Substitutions in a nanobody against an HMA domain-containing protein

The target was an HMA domain-containing protein from Eubacteriales.

Target sequence, possibly a single domain of the protein: MNLYKKKYKKKECTIMTVLKVEEMHCEKCVERISKAFDKAGLTYEVNLADKTVSIDGCDKCIATAKEILDDLGF

Starting nanobody, numbered sequentially rather than by an antibody scheme: QVQLVESGGGLVQAGGSLRLSCAASGRTSFVNKFGWFRQAPGKEREIVGAIRWHTGSPYYADSVRGRVTISRDYAQNTVYLQMNSLKPEDTAVYYCAADFSFRGGKLTQFPGETYWGQGTQVTVSS

All structures and outcomes described here were computed rather than measured, and remain unverified predictions.

The first design placed D99→G on the binder, and predicted binding fell far below that of its parent, the starting nanobody. In CDR3 of the parent, D99 formed a salt bridge with target K66. Glycine has no side chain to answer that positive charge, and it makes the backbone more flexible. The variant could not be placed on the target with confidence, so the lost charge pair was a plausible cause, though a looser loop may also have contributed.

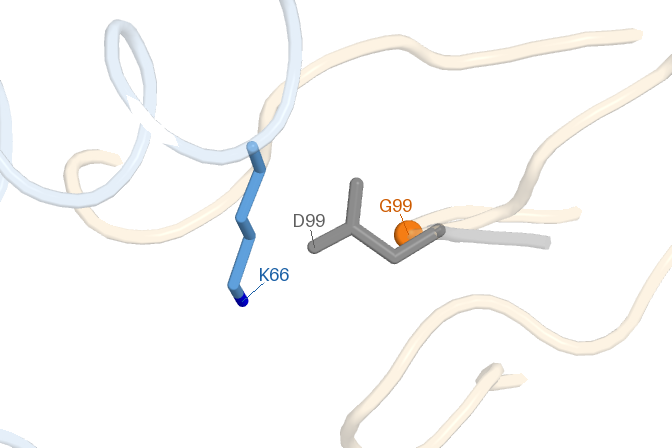
D99→G beside target K66, with the old side chain in gray, the new residue in orange and target residues in blue. In every panel, a dashed line is a polar contact in that particular model; the description keeps to bonds found in a majority of the models.

P111→D yielded a binder that was predicted to grip the target less firmly than the parent. The CDR3 proline had rested against target L69, whereas the aspartate lay against target K20. Elsewhere, binder S101 gained a hydrogen bond to target D70, and binder R52 lost its salt bridge to that residue. Proximity to a lysine apparently did not repay the loss of a nonpolar contact between ring and leucine.

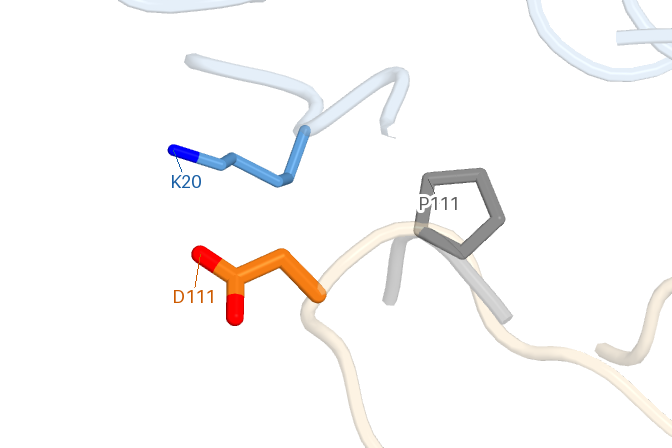
P111→D with target K20, the parent laid onto the new pose.

Incorporating R103→Y was expected to reduce affinity sharply. This CDR3 arginine had held target D70 by both a salt bridge and a hydrogen bond to its backbone, while also packing against target G73. Tyrosine kept no stable contact. Binder R52 moved a salt bridge from target D70 to E67, and binder S101 gained a hydrogen bond to target D70. A neutral aromatic ring seemed a poor replacement for a guanidinium group, which supplies charge and several hydrogen bond donors at once.

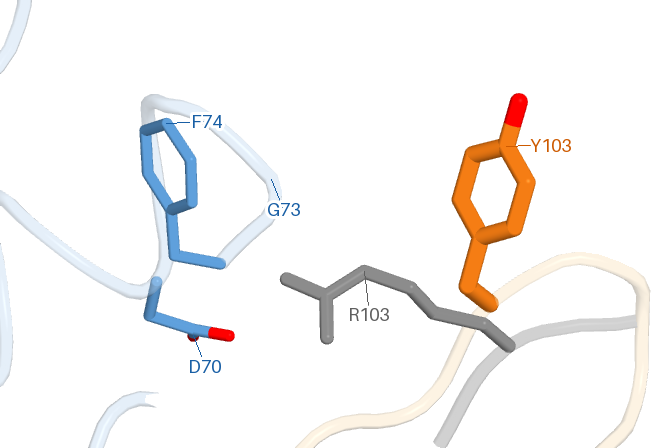
R103→Y with target D70, G73 and F74.

Against the target, the K33→R form was predicted to perform worse than the parent. Both side chains at this CDR1 position made a salt bridge with target D70, but the surroundings changed. Binder N32 lost its packing on target K66, binder R52 its bridge to target D70, and binder P111 its contact with target L69, while binder S101 gained a hydrogen bond to target D70. The bulkier arginine probably disturbed its neighbors, a reminder that conserving charge need not conserve fit.

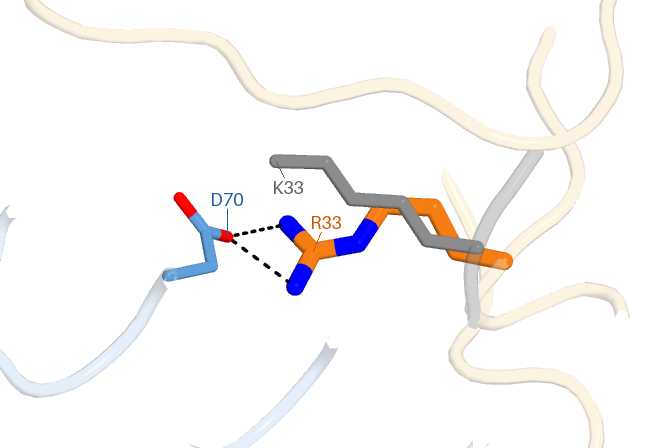
K33→R with target D70.

When the binder underwent R52→H, its complex was predicted to form far less readily. From CDR2, R52 had made salt bridges with two adjacent target acids, D70 and D71. Histidine is shorter and mostly uncharged at neutral pH, so it was unlikely to serve either in the same way. No reliable bound arrangement emerged for the variant.

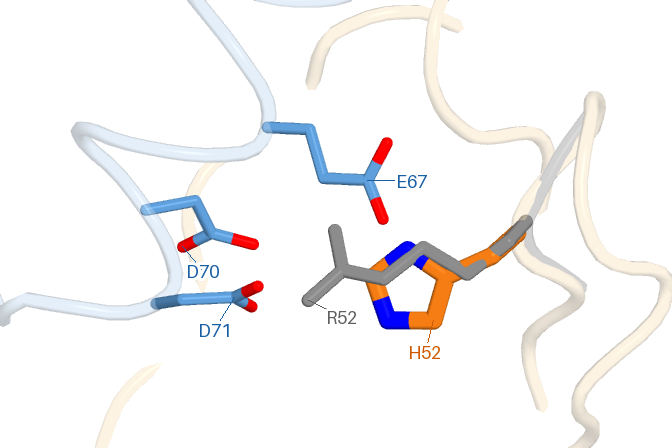
R52→H laid onto the parent's pose, with target E67, D70 and D71.

Following R27→P, the target was expected to be bound much worse than by the parent. R27 in CDR1 had packed against target D59 and formed a salt bridge with it, while proline made no lasting contact. New contacts from binder S101 and F110 to target D70 did not make up the difference. Proline both removes the charge and restricts the backbone, and this design alone could not separate those effects.

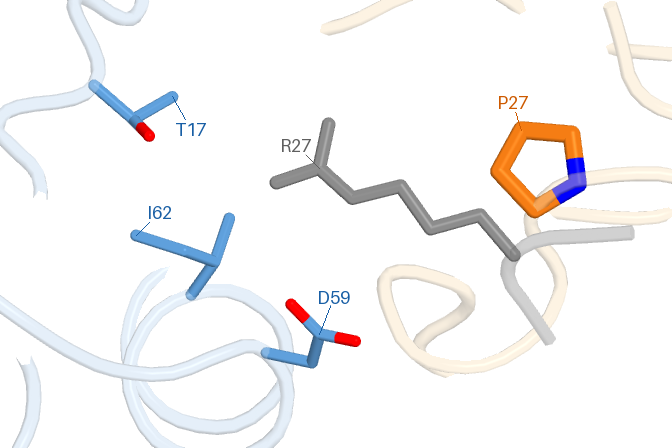
R27→P with target T17, D59 and I62.

With R52→N on the binder, computed binding dropped steeply relative to the parent. Asparagine can donate hydrogen bonds, but it has neither the reach nor the charge that let arginine bridge target D70 and D71. As with histidine, the binder's placement became uncertain. Together the two results suggested that polarity alone was not enough opposite this acidic patch.

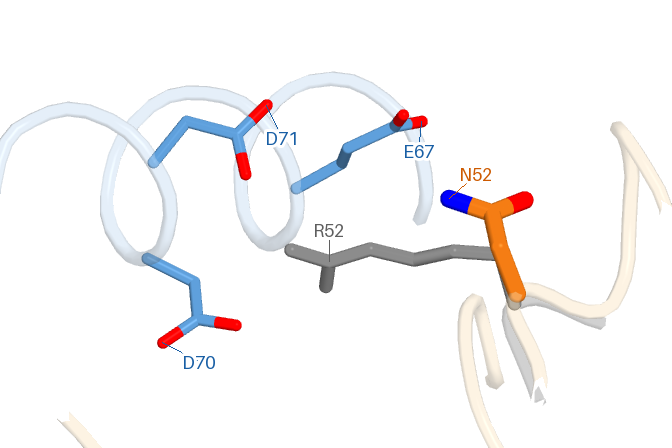
R52→N laid onto the parent's pose, with target E67, D70 and D71.

F30→D gave a binder whose predicted grip was far weaker than the parent's. F30 in CDR1 had lain against target D59 and I62 and made a backbone hydrogen bond to target K66. Aspartate removed a broad nonpolar surface and would have brought a negative charge close to target D59. Either could explain the loss, although the variant had no dependable pose in which to check.

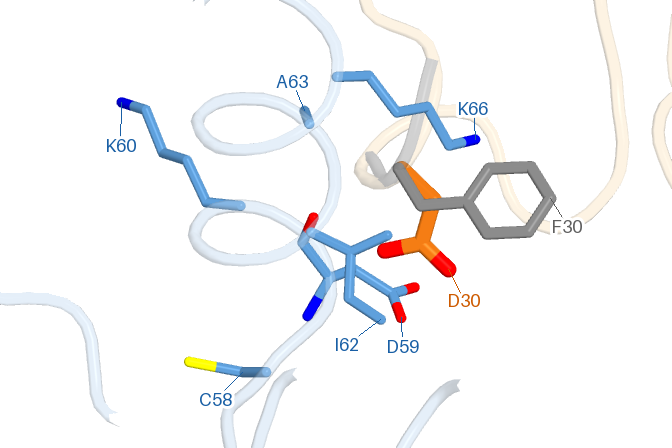
F30→D laid onto the parent's pose, with target residues including D59, I62 and K66.

Introducing V31→S lowered the predicted affinity. Valine and serine at this CDR1 position both only grazed target A63, so direct contacts did not explain the result. Binder R52 did exchange its salt bridge with target D70 for one with E67. One possibility was that the branched, nonpolar valine helped to shape the loop in a way that a small polar residue could not.

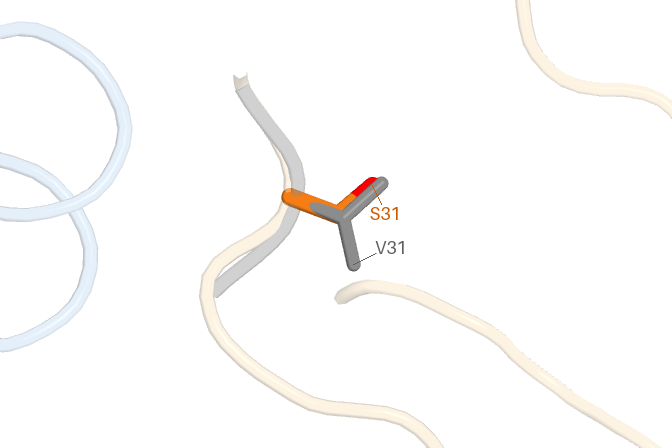
V31→S, with no target residue near enough to be drawn.

The R27→A form was computed to perform far worse against the target than the parent. Alanine lost both the packing and the salt bridge with target D59. Binder R52 gained packing on target E67, and binder S101 and F110 gained contacts with target D70, without rescuing the design. Since alanine lacks proline's backbone constraint yet also fared badly, the missing arginine was the simplest explanation for both results.

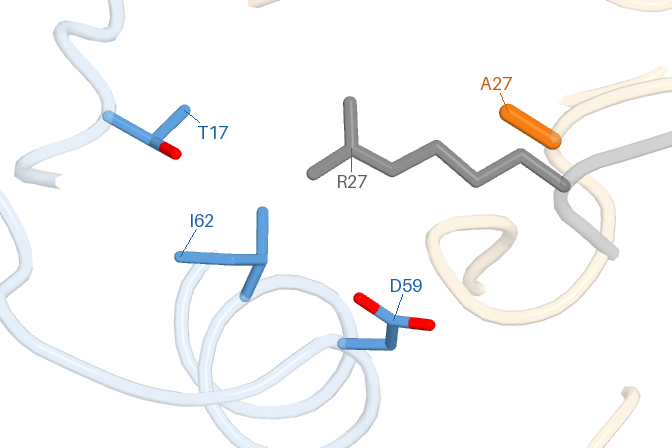
R27→A with target T17, D59 and I62.

Once the binder carried G112→W, the complex was expected to form much less readily. The CDR3 glycine had only brushed target L19, while tryptophan packed against target K66 and L69. Those were the very contacts that binder F110 and P111 now lost, although binder R52 gained packing on target E67. The large indole seemed to displace its neighbors rather than add to them, and the loop may also have needed glycine's flexibility.

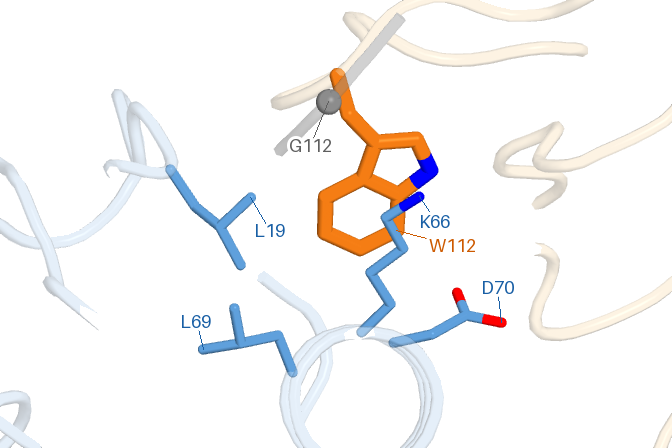
G112→W with target L19, K66, L69 and D70.

After D99→F, the target was predicted to be bound far worse than by the parent. Phenylalanine offered bulk but no negative charge in place of the salt bridge to target K66, and no trustworthy pose was found. With a large residue faring poorly just as glycine had, extra flexibility looked a less likely explanation than the absent carboxylate.

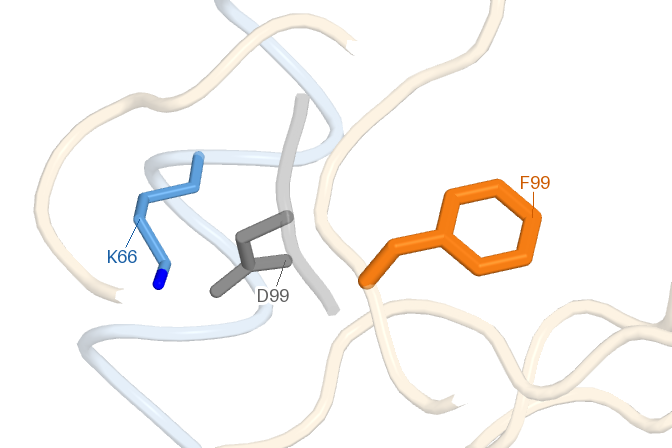
D99→F with target K66.

D99→Q on the binder sent predicted binding far below the parent's. Glutamine is polar and could in principle accept a hydrogen bond from target K66, but it is neutral and one carbon longer than aspartate. Again the binder could not be placed reliably, which strengthened the inference that this position depended on a charge pair.

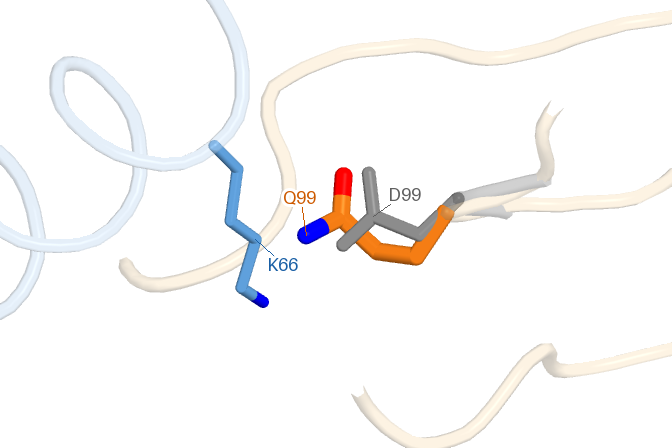
D99→Q laid onto the parent's pose, with target K66.

R103→I produced a binder expected to hold the target much less firmly than the parent did. The branched hydrocarbon of isoleucine could reproduce neither the salt bridge with target D70 nor the hydrogen bond to its backbone, and the bound arrangement was left uncertain. Taken with tyrosine, this suggested that packing surface could not substitute for arginine's charged tip.

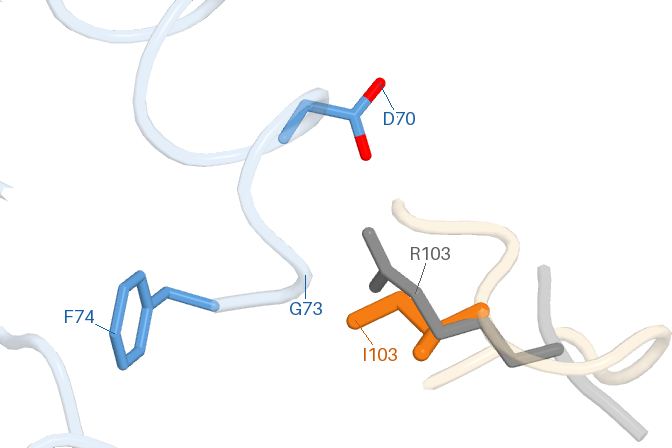
R103→I laid onto the parent's pose, with target D70, G73 and F74.

Incorporating V31→I left predicted affinity about the same, and the starting nanobody remained the parent. Isoleucine, like valine, made only glancing contact with target A63. Its tolerance, set beside the loss with serine, was consistent with a preference for a branched nonpolar residue that supports CDR1, with nothing gained from one extra carbon.

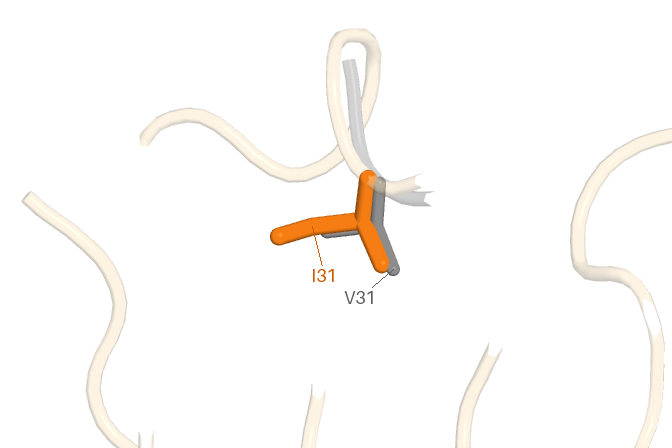
V31→I, with no target residue close enough to appear.

The S29→M form was predicted to perform better against the target than the parent, and it became the new parent. Serine in CDR1 had packed against target D59, whereas methionine lay against target K60. Binder R27 lost its packing on target D59 but kept the salt bridge. Lysine carries a hydrocarbon stem beneath its charge, and the long, flexible methionine may have found useful nonpolar surface there.

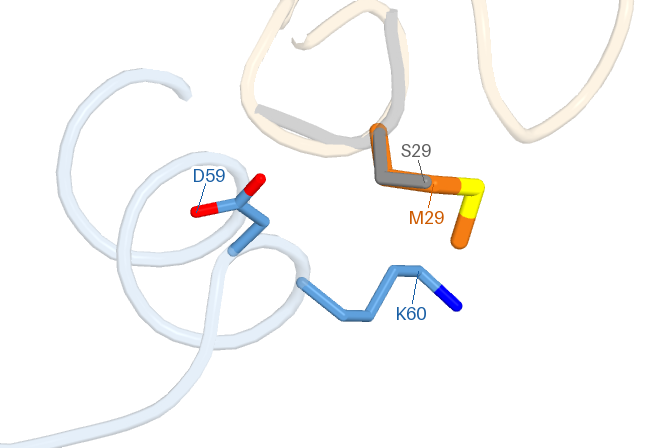
S29→M with target D59 and K60.

When this parent underwent S101→A, its complex was expected to form about as readily as before, and the substitution was not kept. The CDR3 serine had scarcely reached target F74, and alanine made no persistent contact, while binder F110 gained packing on target D70. Although the serine had hydrogen bonded to target D70 in several earlier variants, its hydroxyl appeared dispensable in this parent.

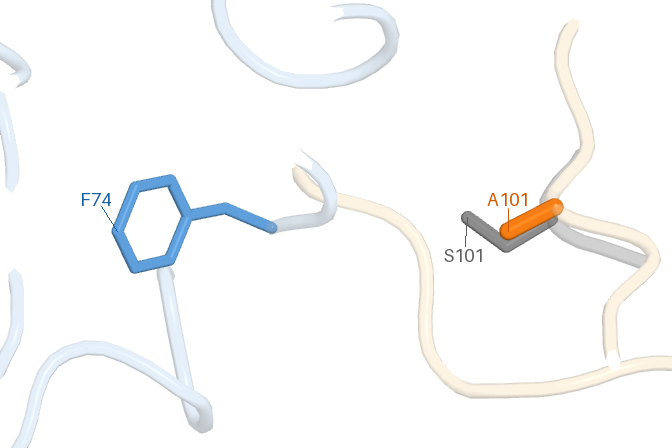
S101→A with target F74.

Following N32→H, the target was predicted to be bound better than by the parent, and the substitution was carried forward alongside S29→M. Asparagine in CDR1 had packed against target K66 and E67. Histidine kept both contacts and added packing and a hydrogen bond with target D70, so its ring plausibly helped by covering more of the helix while offering a donor to the acid. Binder R52 shifted a salt bridge from target D70 to E67, and binder P111 lost a contact with target V21. The same R52 shift had accompanied poorer designs, so by itself it was no guide to the outcome.

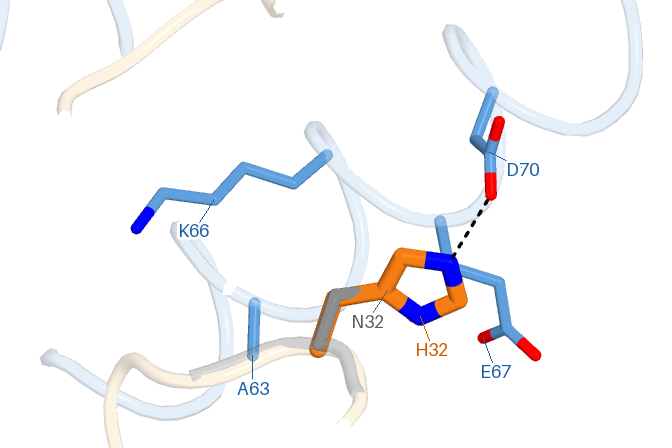
N32→H with target A63, K66, E67 and D70.

With D99→R on the binder, predicted binding was far down on that of the doubly substituted parent. Reversing the charge removed the salt bridge and would have set a long positive side chain opposite target K66. The variant had no convincing pose. Arginine suited the target's acidic residues elsewhere, but here it would have faced a charge of its own sign.

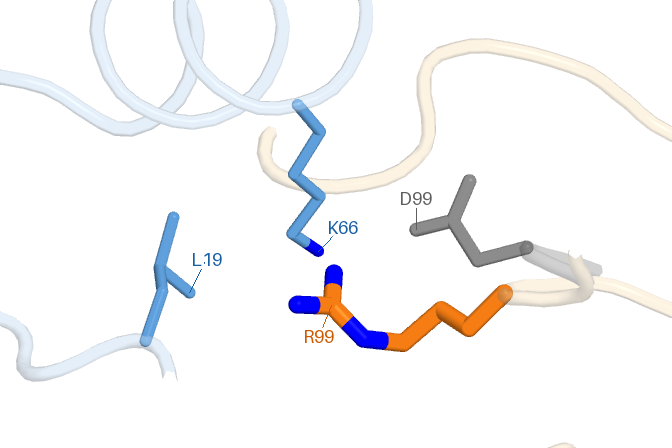
D99→R laid onto the parent's pose, with target L19 and K66.

The best design overall carried S29→M and N32→H, both in CDR1. It was predicted to bind far better than the starting nanobody, and its interface was modelled with confidence.

Final sequence: QVQLVESGGGLVQAGGSLRLSCAASGRTMFVHKFGWFRQAPGKEREIVGAIRWHTGSPYYADSVRGRVTISRDYAQNTVYLQMNSLKPEDTAVYYCAADFSFRGGKLTQFPGETYWGQGTQVTVSS

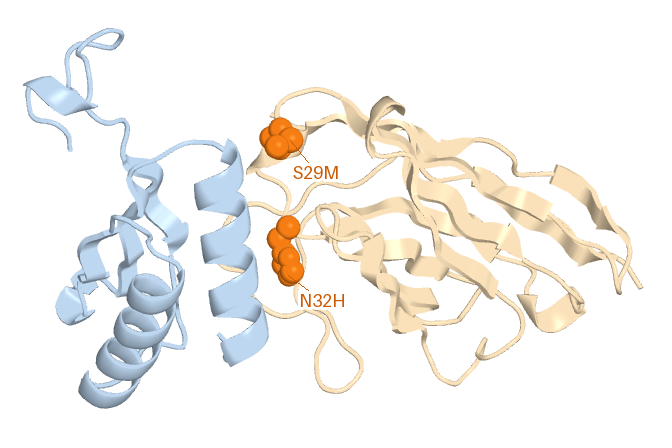
The whole final complex, with the target in pale blue, the binder in pale orange and the substituted side chains M29 and H32 as orange spheres.

Above all, the predictions favored a binder that matched the charges on the target's helical surface. In the final design, binder R27 paired with target D59, binder K33 and R103 with target D70, and binder R52 with target E67 and D71. Amid these acids, target K66 was met by binder D99, where every replacement tried brought a large predicted loss. Around the charge pairs, the predictions favored nonpolar packing, with binder F30 on target D59 and I62, binder F110 on target K66, and binder P111 on target L69 and F74. The gains came from a long nonpolar side chain at binder position 29, reaching target K60, and a hydrogen bonding ring at binder position 32, reaching target D70.

On the binder, the predictions argued against neutralizing R27, R52 or R103, removing or reversing the charge of D99, and putting an acid in place of F30 or P111. They preferred valine or isoleucine to serine at position 31, and accepted either serine or alanine at 101. They also preferred lysine at 33 and glycine at 112, where the larger side chains tried made contacts of their own at the apparent expense of their neighbors.